# Swaps in a nanobody directed at a head-tail adaptor

The target is a head-tail adaptor: MNDILELISFSNTVNERGNIIKSKQYNSVFANKKSISQSEFYEAEKLGFKPSFRFEMYSSEYNDELFARYEGTEYKVLKTYKNSIDKIELTLEGVEDVK

The starting nanobody, numbered sequentially along its chain: DVQLVESGGGLVQPGGSLRLSCAASGRTFGIDFMGWFRQAPGKAREFVVAISRDGLTDDAVSLEGRFTISRDNAKNTVYLQINSLRPEDTAVYYCASDWWSDSDEVEVRGYWLYWGQGTLVTVSS

The two are predicted to dock like this:
Amino acid sequence: MNDILELISFSNTVNERGNIIKSKQYNSVFANKKSISQSEFYEAEKLGFKPSFRFEMYSSEYNDELFARYEGTEYKVLKTYKNSIDKIELTLEGVEDVK
Amino acid sequence: DVQLVESGGGLVQPGGSLRLSCAASGRTFGIDFMGWFRQAPGKAREFVVAISRDGLTDDAVSLEGRFTISRDNAKNTVYLQINSLRPEDTAVYYCASDWWSDSDEVEVRGYWLYWGQGTLVTVSS
């Protein structure tokens, strides 16, 4: 596997006032970048999505994270596909600013 | 966008109970915390309770545990069970949620991006 993908989860701590602080946590995994086919890209665009990347990683290292960071940029996990006994593919879409 | 719709408000007697619901729709994928606030007539809006996607809760201490939040992630819905109702609980109750944030760290009680329109709870006195 030739790439590093950072899976994003949230960690909750309690501050000195007893309030919950939510923090992003990054977990690095090895992954292989995969092509998105022309037909799949076209079908996703018809539904209003613009997939940016697809990665294959070990499924045992994926814990249903909703976001990932690749090369310093954050993406949401658009869909997953378990393509074998031990591998899972993640299709990533760019994160739009929260309105 | 995310839309939040509250229901379940009404008129109750002191000592009674109510169950409020809040259903989220739209781009709910990025919601982690959902919670409840209330605003009594002439008062500032105050935090009541919140719950994360994983079930972690944050309760306002002043409410003495009379308010219980629960969540059904499959329905994108949170519930607020209000027990032992008192006249001072009369308020409009608002549902709120976060969504994915560009900040690495946020205080949960201070970060609420989406709001419902509210549901009125009246406790007769």
């Amino acid at each position: 596997m030739n790439d590093i993908l950072e899976l994003i989860s949230f960690s909750n701590t309690v501050n000195e006032r007893g309030n919950i602080i939510k923090s992003k946590q990054y977990n690095s995994v090895f992954a292989n970048k995969k092509s998105i086919s022309q037909s799949e890209f076209y079908e996703a665009e018809k539904l209003g999505f613009k997939p940016s990347f697809r990665f294959e990683m070990y499924s045992s290292e994926y814990n249903d994270e909703l976001f990932a960071r690749y090369e310093g940029t954050e993406y949401k996990v658009l869909k997953t596909y378990k393509n074998s006994i031990d591998k899972i593919e993640l299709t990533l879409e760019g994160v739009e600013d929260v309105k | 966008d995310v839309q939040l719709v509250e229901s379940g408000g009404g008129l109750v007697q002191p000592g009674g109970s109510l169950r409020l619901s809040c259903a989220a729709s739209g781009r709910t994928f990025g919601i982690d915390f959902m919670g409840w606030f209330r605003q009594a007539p002439g008062k500032a809006r105050e935090f009541v309770v919140a719950i994360s996607r994983d079930g972690l809760t944050d309760d306002a201490v002043s409410l003495e545990g009379r308010f219980t939040i629960s969540r059904d992630n499959a329905k994108n819905t949170v519930y607020l069970q209000i027990n032992s109702l008192r006249p001072e609980d009369t308020a409009v109750y608002y549902c709120a949620s976060d969504w994915w944030s560009d900040s690495d760290e946020v205080e949960v009680r201070g970060y609420w991006l989406y709001w419902g329109q509210g549901t009125l709870v009246t406790v007769s006195s």

Every structure and binding outcome here is computed; nothing has been measured.

1. W100P and D102L change CDR3 of the starting nanobody, which has no reliable placement on the target and so no contacts to read. Predicted binding is stronger, and the mutant becomes the working design. Pro100 lies against target Phe10 and Phe67. Leu102 meets target Ile8, Phe67, Glu74 and Val98, and its backbone hydrogen-bonds to target Lys24. This largely nonpolar patch plausibly prefers a compact ring and an uncharged side chain, though neither swap is tested alone.

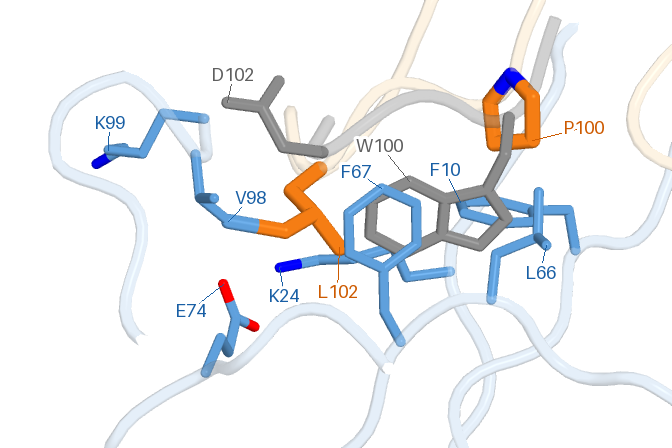
W100P and D102L near target Phe10, Lys24 and Phe67 (blue), with old side chains gray, new ones orange and the old binder overlaid on the new pose. Only one of the repeated predictions is pictured each time, with dashes for its possible hydrogen bonds; the description keeps to bonds found in a majority of the models.

2. E105S and E107D shorten two CDR3 glutamates that rest on target Ile21; Glu107 also hydrogen-bonds to target Asn19. The pair is predicted to weaken binding and is dropped. Ser105 only grazes target Lys22, and Asp107 holds no consistent contact, probably because it falls one methylene short.

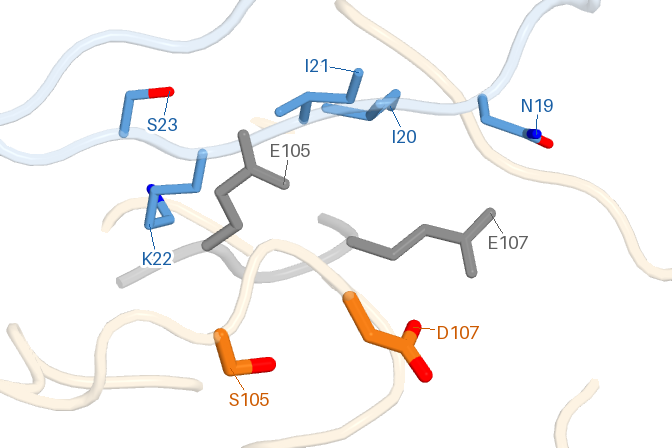
E105S and E107D beside target Asn19, Ile21 and Lys22.

3. G30Y replaces a CDR1 glycine that brushes target Leu66, while E105S removes the glutamate on target Ile21. The mutant is inferior by the score. Yet Tyr30 contacts target Leu66, Phe67 and Lys76 and hydrogen-bonds to the backbone of target Val77, while Ser105 meets target Ser23. These contacts do not explain the loss.

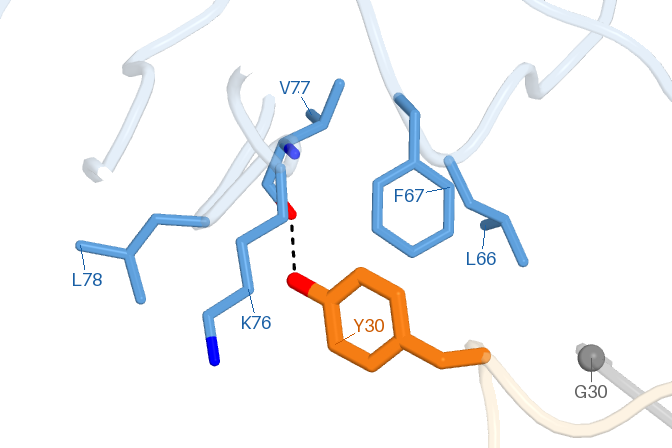
G30Y with target Leu66, Phe67, Lys76 and Val77.

4. P100W restores tryptophan where proline contacts target Phe10 and Phe67, and V106Q changes a CDR3 valine whose backbone pairs with that of target Lys22. Predicted binding is weaker, and the nanobody can no longer be placed reliably. The indole may fit the aromatic patch poorly, or glutamine may support strand pairing less well than valine.

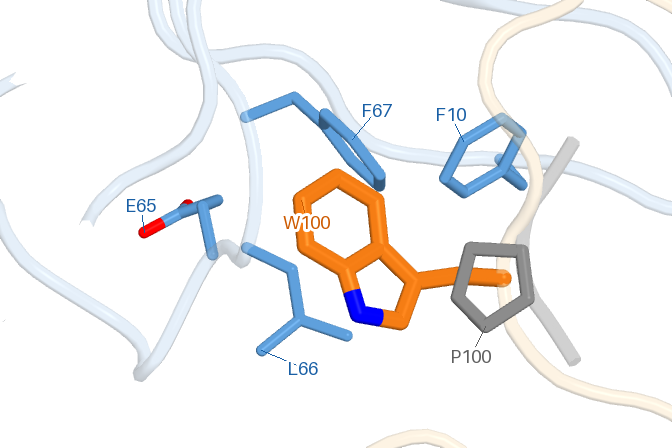
P100W overlaid on the earlier pose, near target Phe10 and Phe67.

5. G30A and S103A alter two marginal contacts: Gly30 skims target Leu66, and Ser103 in CDR3 skims target Lys24 and Lys99. The swaps are predicted to be harmless, with about no change, and are not kept. Ala30 and Ala103 merely brush target Leu66 and Lys24, respectively, so presumably little is gained or lost.

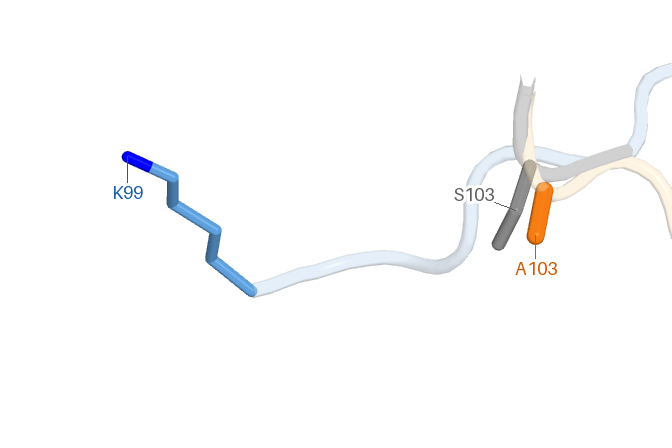
S103A beside target Lys99.

6. F29E, E105S and W112Y change a CDR1 phenylalanine on target Leu66, the glutamate on target Ile21, and a CDR3 tryptophan with no lasting target contact. This mutant is expected to be a stronger binder, and all three swaps join the working design. Glu29 only grazes target Leu66, Ser105 rests on target Ser23, and Tyr112 remains unengaged. The contacts offer no clear reason, although the earlier losses with E105S suggest that its companions matter.

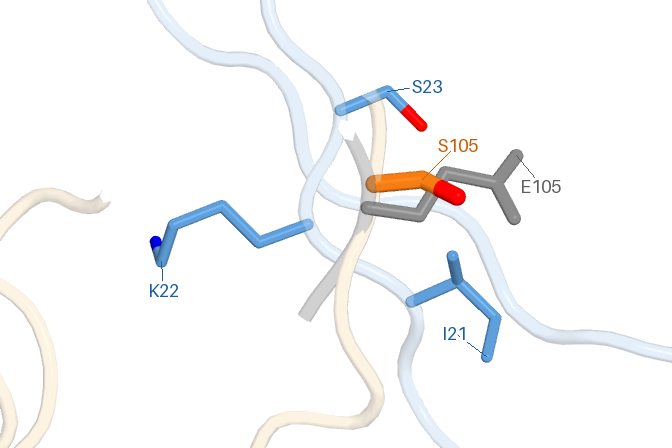
E105S with target Ile21, Lys22 and Ser23.

7. S101W and L102Y enlarge neighbours in CDR3. Ser101 brushes target Phe10, while Leu102 sits against target Phe67, Glu74 and Val95 and bonds through its backbone to target Lys24. The combination is predicted to be harmful. Trp101 reaches target Lys22, and Tyr102 touches target Glu74, Val95 and Val98 but loses Phe67 and the backbone bond. Binder Asp104 also loses its salt bridge to target Lys24, suggesting that the extra bulk displaces the loop.

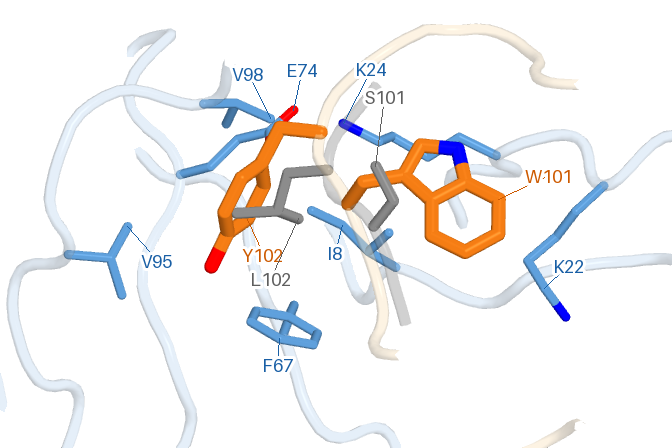
S101W and L102Y among target Lys22, Lys24, Phe67 and Glu74.

8. D32S, L56K and D104W span all three CDRs. Asp32 hydrogen-bonds to target Asn12 and forms a salt bridge with target Lys22, Leu56 contacts target Ile20, and Asp104 holds target Lys24 by both backbone and charge. Predicted binding is far weaker, with no dependable pose. Removing two acids that face lysines and putting a charge beside isoleucine could each contribute.

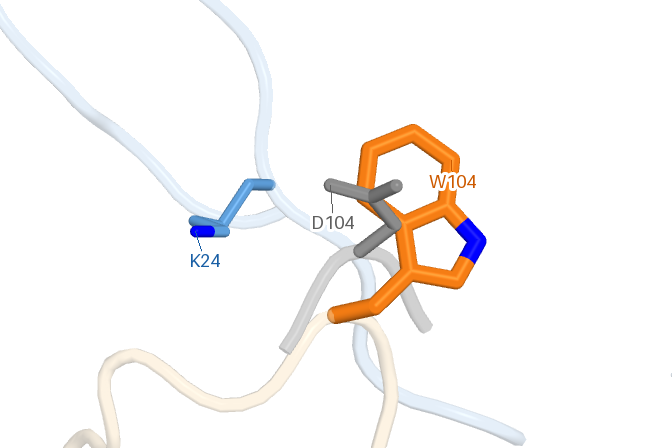
D104W beside target Lys24.

9. F33W enlarges a CDR1 ring on target Asn12 and Ile20, L102E replaces the leucine on target Phe67, Glu74 and Val95, and E107L removes the glutamate bonded to target Asn19. Together they are predicted to weaken binding greatly, and no convincing complex forms. Crowding, repulsion from target Glu74 and the lost hydrogen bond are all possible causes.

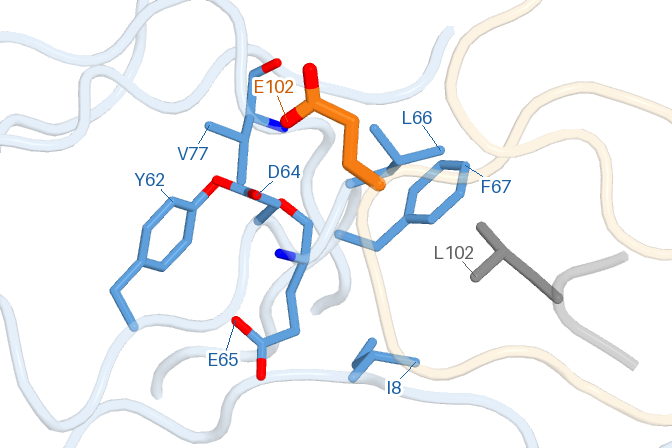
L102E overlaid on the earlier pose, with target Ile8, Leu66 and Phe67.

10. G30V adds a side chain beside target Leu66, and D98E lengthens a CDR3 aspartate salt-bridged to target Lys22. The result is expected to be a weaker binder. Val30 contacts target Leu66 and Phe67, and Glu98 keeps the bridge, but binder Leu102 leaves target Glu74. The longer acid may shift CDR3, although valine could equally be responsible.

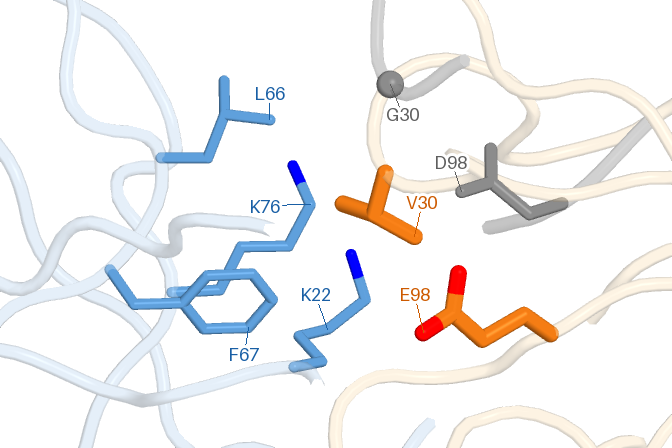
G30V and D98E with target Lys22, Leu66 and Phe67.

11. S52T and S105N enlarge a CDR2 serine that grazes target Asn12 and the CDR3 serine on target Ser23. By the score, the mutant is inferior. Thr52 now sits against target Asn12, and Asn105 hydrogen-bonds with target Lys22 and Ser23. However, binder Phe33 leaves target Ile20, Pro100 leaves target Phe10, and Asp104 trades its backbone pairing with target Lys24 for a different hydrogen bond. The local gains seem to cost fit elsewhere.

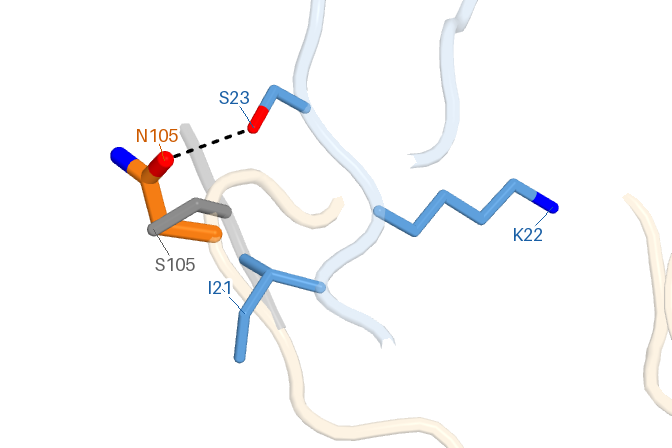
S105N beside target Ile21, Lys22 and Ser23.

12. S52A and D58S trim CDR2 residues that respectively brush target Asn12 and rest on target Ile20, while L102Y replaces the leucine against target Phe67. Predicted binding is much weaker, and the placement becomes uncertain. Tyrosine may again be too bulky, but the CDR2 swaps cannot be excluded.

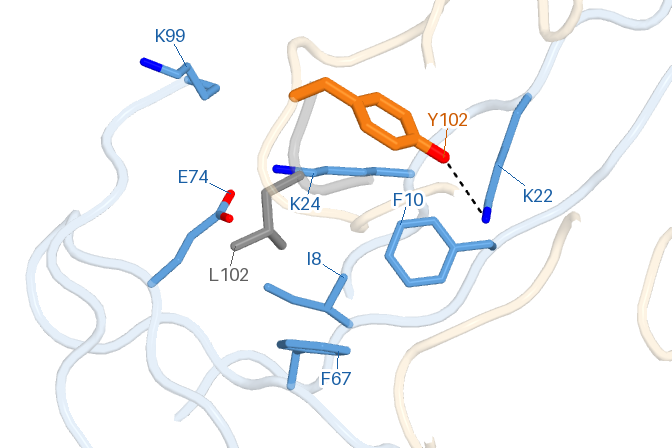
L102Y among target Ile8, Phe10, Phe67 and Glu74.

13. F33Q, L102Y and V106Y alter the ring on target Asn12 and Ile20, the leucine on target Phe67, and the valine paired with target Lys22. The set is predicted to be very harmful, leaving no trustworthy pose. Lost nonpolar packing in CDR1 and crowding in CDR3 are both plausible.

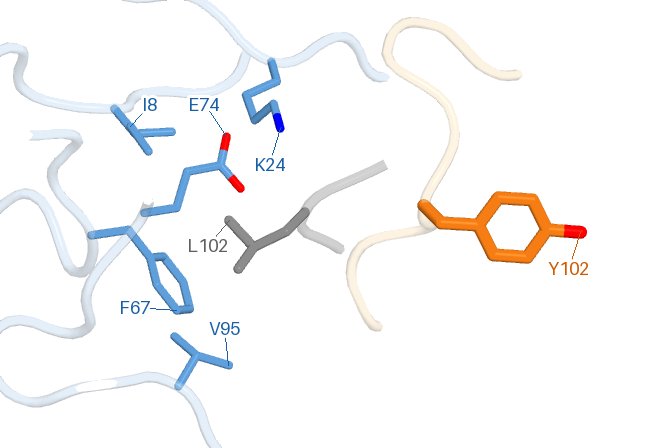
L102Y overlaid on the earlier pose, near target Phe67, Glu74 and Val95.

14. G30Y revisits the glycine skimming target Leu66, and Y114K changes a CDR3 tyrosine without a persistent target contact. The pair is predicted to strengthen binding and enters the working design. Tyr30 covers target Leu66 and Phe67, Lys114 stays unengaged, and binder Pro100 loses target Phe10. The added nonpolar packing may help, but G30Y also appears in mutant 3, so the background or Y114K may be decisive.

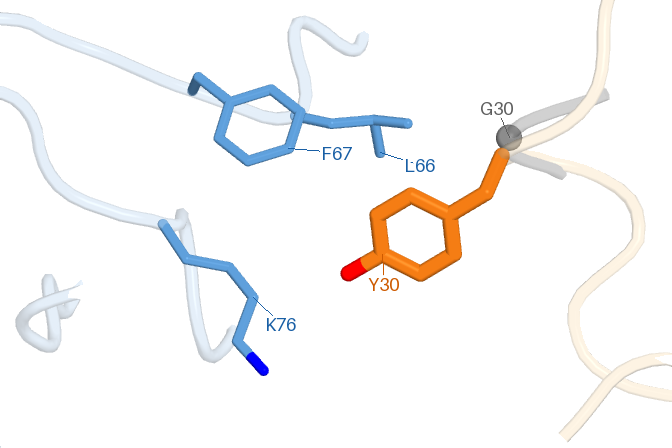
G30Y with target Leu66, Phe67 and Lys76.

15. E29Q changes a glutamate now resting on target Leu66, F33N the ring on target Asn12 and Ile20, and L56I the leucine on that same Ile20. This is expected to be a far weaker binder. Gln29 only grazes target Leu66, and Ile56 contacts target Asn12 and Ile20. Asn33 hydrogen-bonds to target Asn12 but gives up Ile20, so loss of the ring is a reasonable suspect.

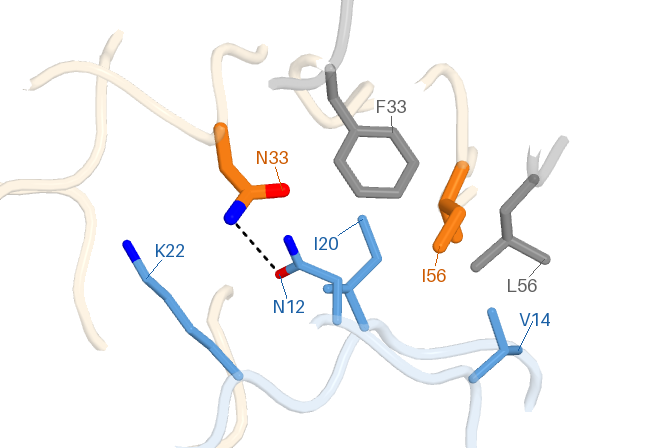
F33N and L56I near target Asn12, Val14 and Ile20.

16. F33I replaces the same ring on target Asn12 and Ile20, and S103D changes a serine that brushes target Lys24. Predicted binding is far weaker. Ile33 meets target Ile20 and Lys22 but not Asn12, Asp103 gains no salt bridge, and binder Ser105 leaves target Ser23. Position 33 may need phenylalanine's shape as well as its hydrophobicity, though the swap is not isolated.

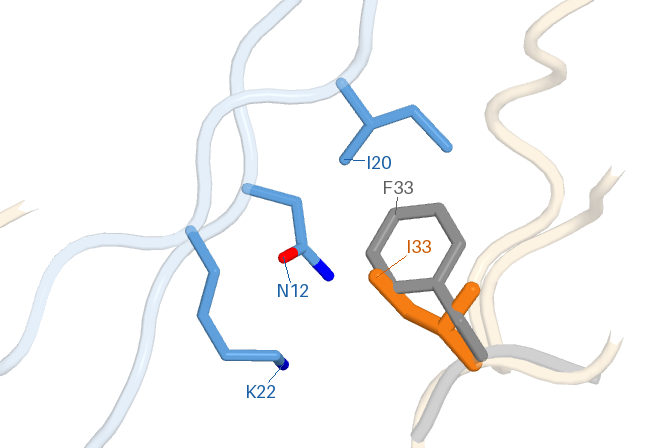
F33I near target Asn12, Ile20 and Lys22, with the old binder overlaid on the new pose.

The best design is mutant 14, carrying F29E, G30Y, W100P, D102L, E105S, W112Y and Y114K. Its predicted binding is far stronger than that of the start, and its interface is modelled with moderate confidence.

Its sequence: DVQLVESGGGLVQPGGSLRLSCAASGRTEYIDFMGWFRQAPGKAREFVVAISRDGLTDDAVSLEGRFTISRDNAKNTVYLQINSLRPEDTAVYYCASDWPSLSDSVEVRGYYLKWGQGTLVTVSS

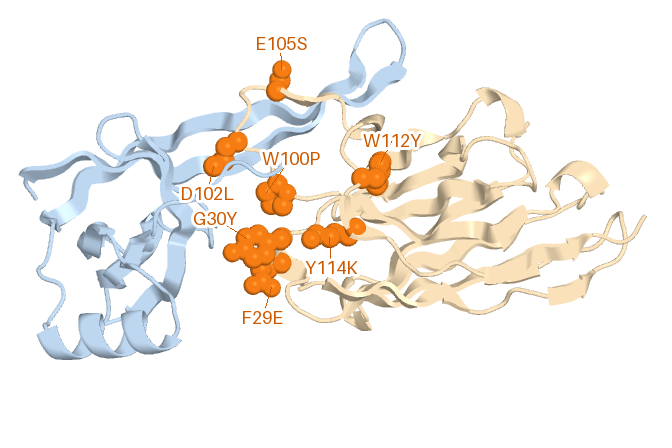
The final complex, with the target pale blue, the binder pale orange and side chains that differ from the start as orange spheres.

The predictions favor a CDR3 that runs along the target strand from Ile20 to Lys24, pairing backbones through binder Asp104, Val106 and Val108. Acidic side chains secure it: binder Asp32 and Asp98 meet target Lys22, Asp104 meets target Lys24, and Glu107 reaches target Asn19. They also favor covering two nonpolar patches, with binder Phe33 and Leu56 on target Ile20, and binder Tyr30, Pro100 and Leu102 around target Phe67.

Because swaps always come in groups, the warnings are tentative. The predictions argue against replacing binder Phe33, putting tyrosine or an acid in place of Leu102, enlarging Pro100 or Val106, and removing or resizing the anchoring acids. They give little reason to add a local contact at the expense of the existing backbone pairing and packing.